Scientist: How does this starting minibinder sit on its target, the chemotaxis protein CheW from Natrialbaceae?

Starting design: SLSDLDEEELKIVLDVMKESIETLKEEGLSKNETLFYFWDKAMERKPDINFALFAFHVFKKYLEEYLAQQ

Target: MTDTDEQSGPMVLPFELEGERYCVDVDRVRSVLGVDREAVPADATDPWYAGEFTTDGTRVRVVDLGRVVGSGTPARSADPKLVVFTSTDADGSRYGWLVDAVGSPSAVAPSTLEKTVGHSRFVRGRVDLDRQAGRERALWLDAKRINE

Structure prediction before any mutation:
């Protein structure tokens, strides 16, 4: 048996964006909020600051993630979500990633990590998610690099 | 914190936490299997992903401490 306790650490939150499956370390995620489609303009000049709102006394800056790591063509599901992170920018706003859908927490199988050629430096690689016996593959994003 | 939950939400979290630990003991679940069980049961009781994620973080911290003491 070659399993180690390090595998229990990479629990991730999978999500969908522009028809692609991604995941991010769940320990970095504070909350997942529904958002009104009209509250986030698709034409913001800076995709890292595509809007801002306040919830529960906390400011959230919107990252239009599709323009950061995706095709750059804004796509909106009927029920978009914000993945809100624990980290804040210099002004105290938390980062919120605009995504199409959010799934259930899953475990990364670290031995399945494949470095992706031609993908953004924000992508750690492609991995299997261990909830469906390794049939779910996802692009594992580096939230620290995206948000900093 | 659990103090931010209303009475119904708190009951759900506590019930599902207890059930998850009992199932872990009875079936010998791994840490991850226990976390998957907890998430599925919390979502079954209240299908609200923001609530389930909050509860999941609370339970994950508790489970890690529980297992470290075993």

Colleague: The structures and binding effects here are all predictions, not experimental findings. The binder lays helices 2 and 3 against the target's strands and neighboring residues. From helix 2, L35 and F36 cover the target's M11, W39 lies on its S104 and P105, and D40 forms a salt bridge with its R131. From helix 3, I49, L53 and F56 add packing, N50 and H57 hydrogen-bond to the target's backbone, and K60 pairs with its D27.

Scientist: With that as the incumbent, what does L to F at position 14 do?

Colleague: The binder's L14, in helix 1, has no lasting contact with CheW. Computed binding stays about level, and the edit is not kept. Phenylalanine doesn't engage the target either, which probably explains the indifference.

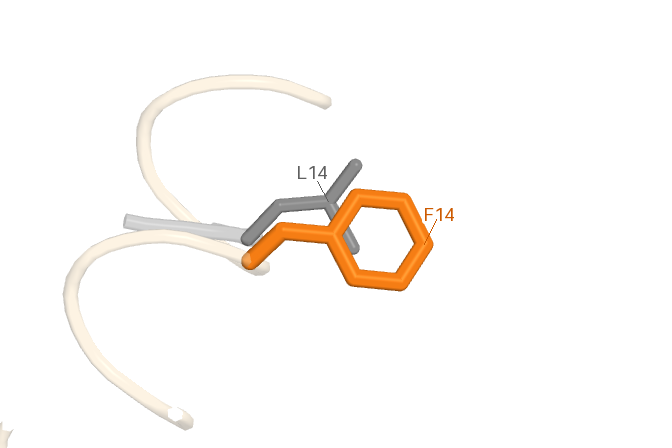
L to F at position 14, with the old side chain gray and the new one orange; target residues, otherwise blue, are too distant to appear. Each close-up shows one of several predicted models, with close polar atoms joined by dashes; some don't hold up in repeat predictions, and the text doesn't count them.

Scientist: What about L to F at position 53 with F to W at position 56?

Colleague: In helix 3, L53 rests on the target's S31, and F56 on its M11, V26 and P105. Computed binding goes down sharply. The mutant has no reliable placement on CheW. Enlarging side chains a helical turn apart may crowd the interface, but neither edit can be blamed alone.

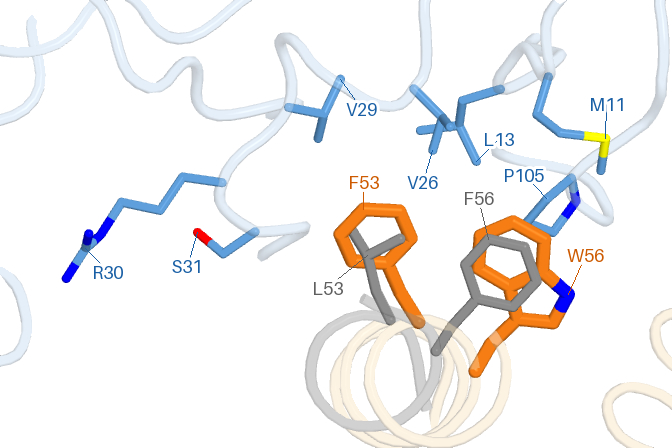
L to F at position 53 and F to W at position 56, with target residues M11, L13, V26, V29, R30, S31 and P105.

Scientist: And L to Y at position 35 with N to I at position 50?

Colleague: L35 touches the target's M11, while N50 hydrogen-bonds to the backbone of its V32. The modelled interface deteriorates badly, leaving no trustworthy arrangement to inspect. Isoleucine's side chain cannot make that bond, and tyrosine brings a hydroxyl to a greasy contact, so either could contribute.

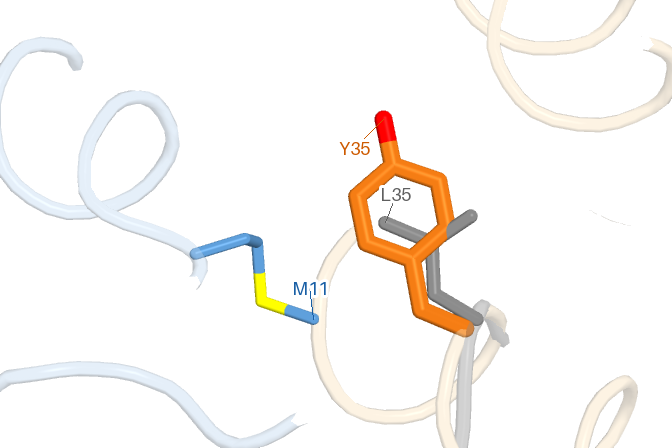
L to Y at position 35 beside the target's M11, with the mutant laid onto the earlier design's pose.

Scientist: Suppose the only edit is L to I at position 53.

Colleague: That replaces the leucine on the target's S31, and computed binding goes down. I53 reaches the target's V29, R30 and S31, and some contacts appear elsewhere, but W39 lets go of the target's S104 and I49 of its V102. Branching next to the backbone may nudge the helix into a poorer overall fit.

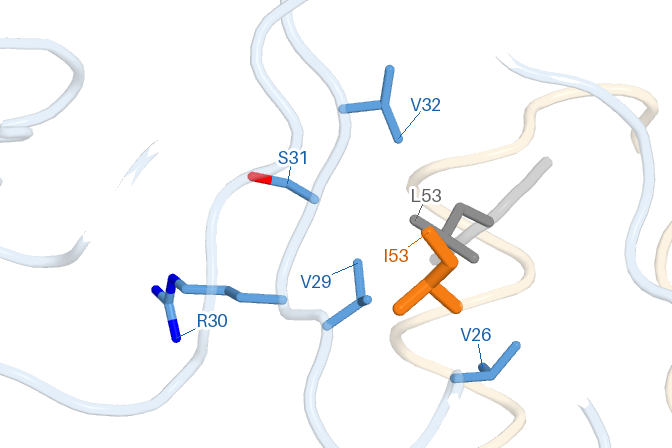
L to I at position 53, with target residues V26, V29, R30, S31 and V32.

Scientist: How does L to W at position 35 fare?

Colleague: The incumbent's leucine, in helix 2, leans on the target's M11. With tryptophan, computed binding goes down steeply. No dependable bound structure emerges; perhaps the large indole cannot fit beside the binder's F36.

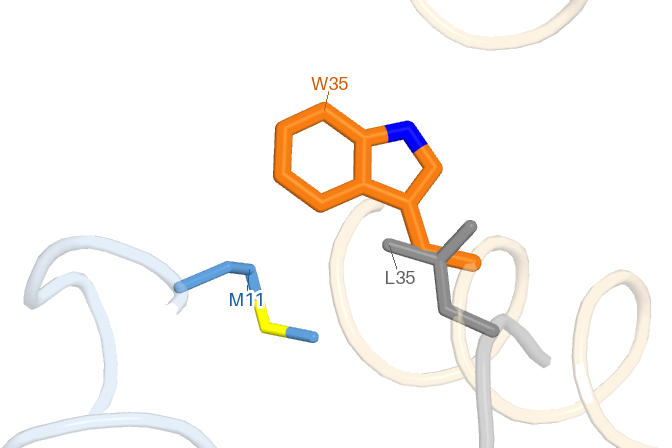
L to W at position 35, beside the target's M11.

Scientist: What happens with L to T at position 53?

Colleague: Again the starting contact is leucine against the target's S31. The modelled interface deteriorates severely, and the binder's placement becomes uncertain. Threonine branches like isoleucine but is smaller and polar, so it plausibly adds a loss of hydrophobic packing to an awkward shape.

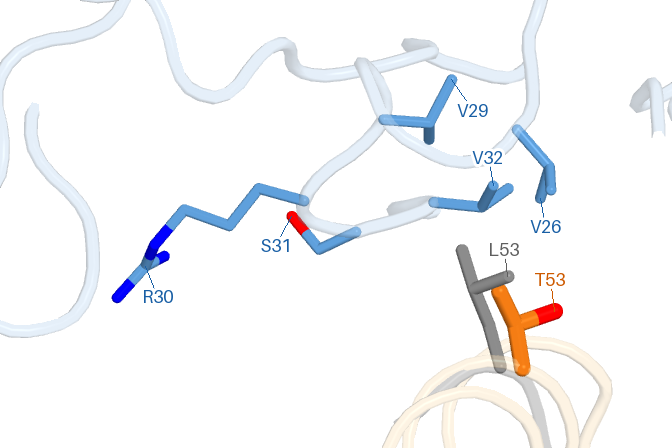
L to T at position 53, laid onto the earlier design's pose, with target residues V26, V29, R30, S31 and V32.

Scientist: And L to I at position 35?

Colleague: Here the leucine against the target's M11 becomes its isomer. Computed binding goes down a long way. I35 still touches M11, and F36, N50 and L53 pick up contacts, but W39 loses the target's S104 and I49 its V102. Altered branching may disturb how helix 2 sits, though the contacts don't explain so large a drop.

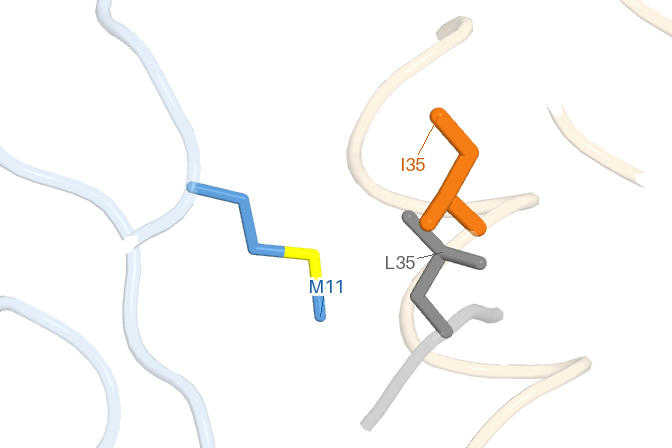
L to I at position 35, next to the target's M11.

Scientist: What if L to I at position 35 comes with H to G at position 57?

Colleague: L35 meets the target's M11; H57 lies against its V26 and hydrogen-bonds to its V29 backbone. Compared with the incumbent, the modelled interface deteriorates greatly. There is no credible docked position. Glycine removes the bonding side chain and tends to loosen helices, but the isoleucine is very costly by itself, so glycine's share is unknown.

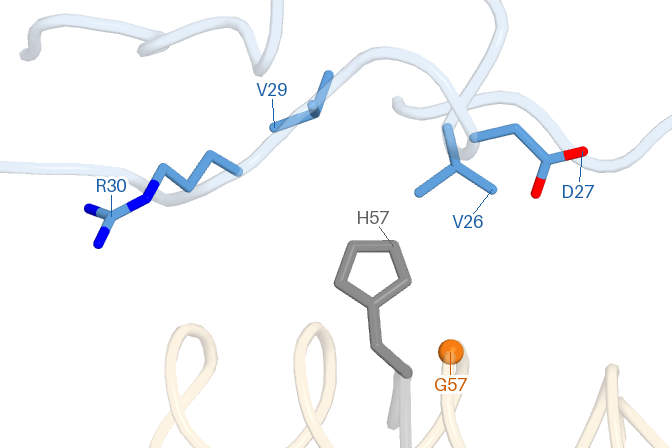
H to G at position 57, with target residues V26, D27, V29 and R30.

Scientist: What does N to L at position 32 bring?

Colleague: The binder's N32, in helix 2, only grazes the target's S8, M11 and A107. Computed binding goes down. Leucine does settle against M11, so the contacts don't account for the loss. A polar residue may simply suit this edge of the interface better.

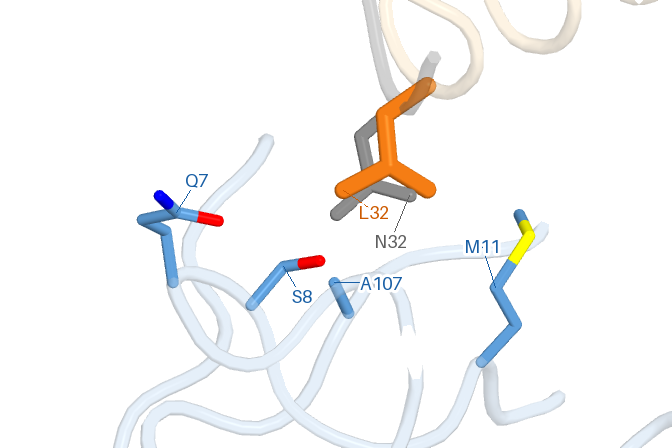
N to L at position 32, with target residues Q7, S8, M11 and A107.

Scientist: How about W to F at position 39 plus K to R at position 60?

Colleague: W39 covers the target's S104 and P105 and hydrogen-bonds to S104. K60 touches the target's M11 and forms a salt bridge with its D27. The modelled interface deteriorates heavily. F39 retains only P105, and R60 touches D27 without the salt bridge. Despite gains elsewhere, L35, I49 and F56 also lose packing. Phenylalanine lacks tryptophan's ring NH, and arginine presents its charge differently from lysine, so either lost polar link could matter.

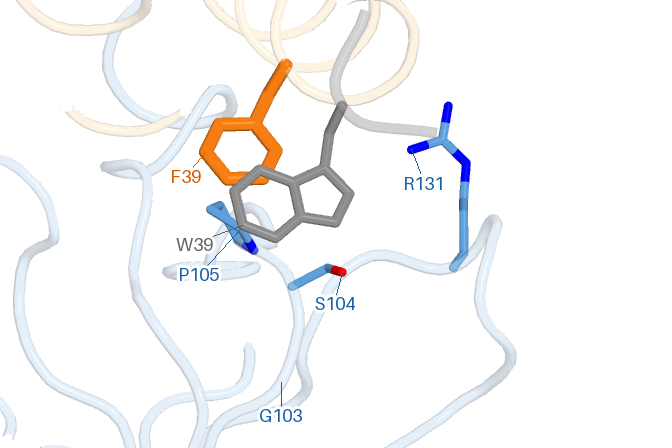
W to F at position 39, with target residues G103, S104, P105 and R131.

Scientist: And L to F at position 35 together with F to L at position 36?

Colleague: Both original residues contact the target's M11, and F36 also reaches its S106 and R131. Computed binding is essentially unchanged, so the starting design remains the incumbent. Both new residues touch only M11. The binder's N32 gains a hydrogen bond to the target's G9 backbone and packing on its M11 and A107, while W39's hydrogen bond and some helix 3 packing disappear. The swap preserves the pair's combined bulk, which may be why a ring is tolerated at 35 here.

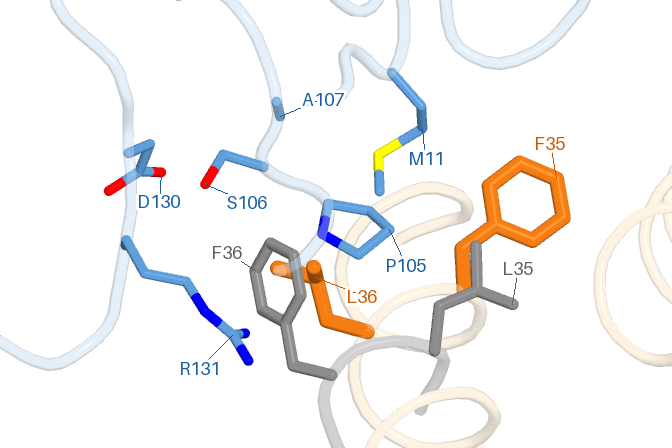
L to F at position 35 and F to L at position 36, with target residues M11, P105, S106, A107, D130 and R131.

Scientist: What comes of F to I at position 54?

Colleague: F54 is in the binder's helix 3 and makes no consistent contact with CheW. Computed binding goes up, and this mutant becomes the incumbent. I54 makes no such contact either, so the cause is presumably indirect. A smaller hydrophobic side chain might let the binder's own helices settle together more comfortably.

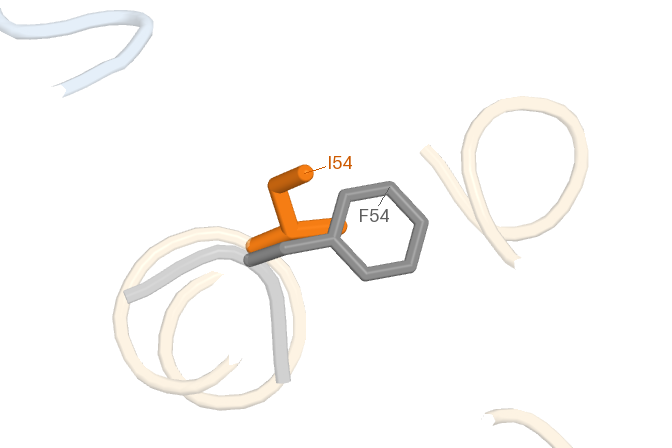
F to I at position 54, with no target residue near enough to draw.

Scientist: Carrying I54 forward, what about H to N at position 57?

Colleague: The histidine combines packing against the target's V26 with a hydrogen bond to its V29 backbone. The modelled interface deteriorates. Asparagine preserves the bond but loses V26, and K60's salt bridge to the target's D27 goes too. That suggests the ring's packing matters alongside its hydrogen bonding.

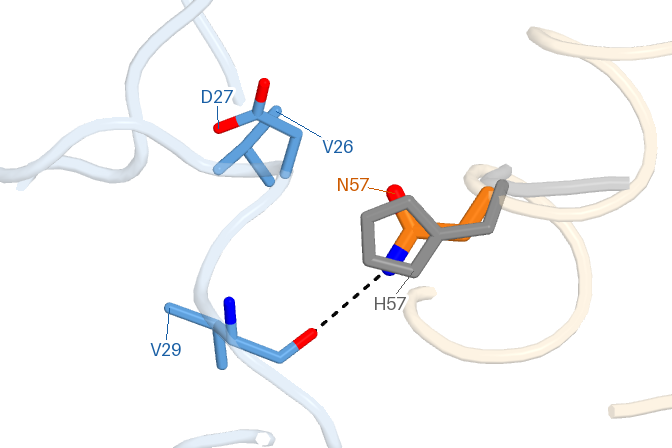
H to N at position 57, with target residues V26, D27 and V29.

Scientist: And L to F at position 53 on its own?

Colleague: Replacing the leucine that sits on the target's S31 makes computed binding go down. The ring spreads over the target's L13, V26, V29, R30 and S31, but N50 loses its hydrogen bond to the target's V32 backbone. The added bulk may prop the helix away from that strand, costing more than the wider contact returns.

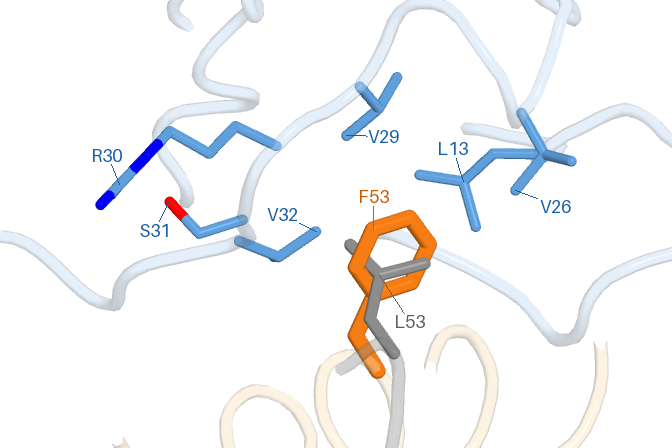
L to F at position 53, with target residues L13, V26, V29, R30, S31 and V32.

Scientist: Where does W to L at position 39 lead?

Colleague: W39 lies over the target's loop at S104 and P105, hydrogen-bonded to the serine. Computed binding goes down drastically. L39 touches the target's M11 and P105, and the binder shifts, gaining some contacts while F56 leaves the target's P105 and H57 its V26. Tryptophan's broad, hydrogen-bonding ring probably helps hold the whole binder in position.

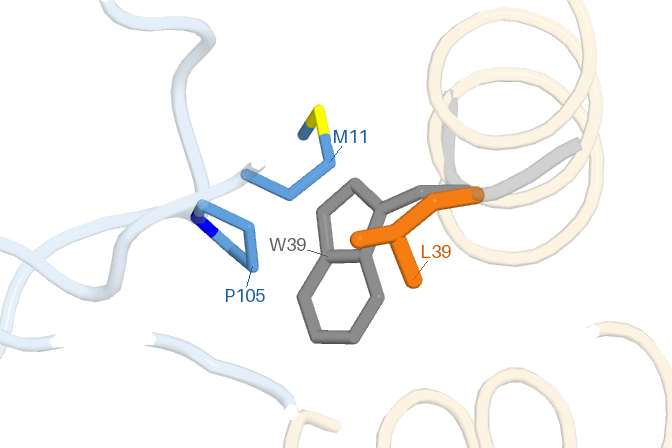
W to L at position 39, with the old binder laid onto the new pose, beside target residues M11 and P105.

Scientist: What about E to R at position 27 with S to T at position 30?

Colleague: The binder's E27 is in helix 1 and its S30 in the following loop, neither in sustained contact with CheW. The modelled interface improves, and both edits join the incumbent. Neither new residue holds on to the target, so contacts don't explain the gain. The charge reversal might suit this acidic target, or the loop might be steadier, but the effects cannot be separated.

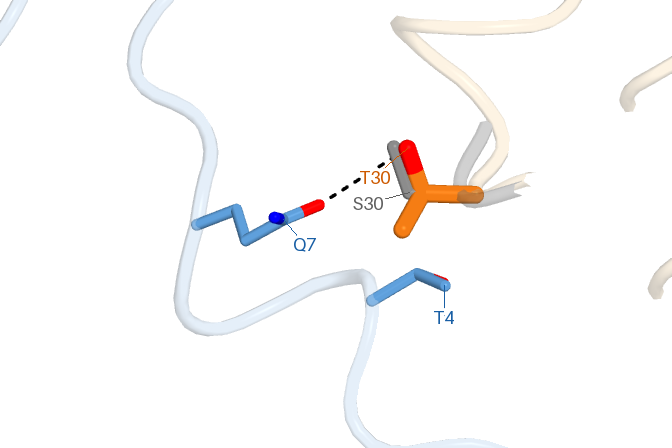
S to T at position 30, with target residues T4 and Q7.

Scientist: Which design comes out best overall?

Colleague: The one carrying R27, T30 and I54: SLSDLDEEELKIVLDVMKESIETLKERGLTKNETLFYFWDKAMERKPDINFALIAFHVFKKYLEEYLAQQ

Its computed binding goes up greatly from the start, and its interface is predicted with confidence. The contacts are largely the original ones, although N50 now also rests against the target's V32, L53 reaches its V29, and K60 no longer touches its M11.

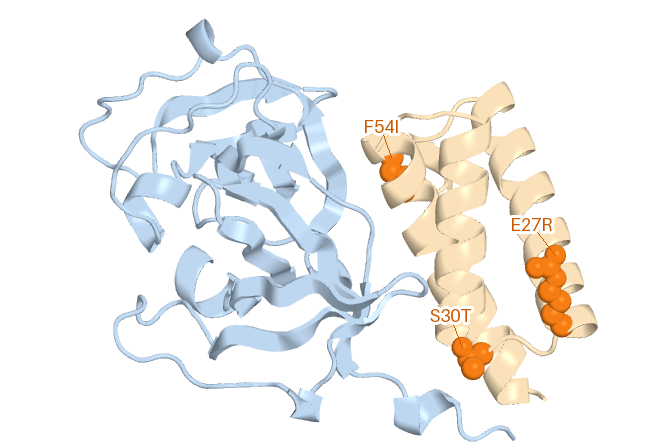
The whole final complex, with the target pale blue, the binder pale orange and side chains that differ from the start as orange spheres.

Scientist: So what does CheW want from a binder?

Colleague: The predictions favor closely fitted hydrophobic packing framed by polar links. On binder helix 2, that means L35 and F36 over the target's M11, and tryptophan at 39 for its S104 and P105. On helix 3, it means leucine at 53 against the target's strand, and histidine at 57 for both packing and a backbone hydrogen bond. The best design also keeps hydrophobic I49 and F56, hydrogen-bonding N50, and salt bridges from D40 and K60 to the target's R131 and D27, though no mutant isolates their contributions.

The predictions argue against beta-branched residues at binder positions 35 and 53, extra bulk there without compensation, leucine at 32, and smaller side chains at 39 or 57. Added contacts often come at the expense of existing ones. What they favor is preserving the binding face and adjusting the binder positions around it.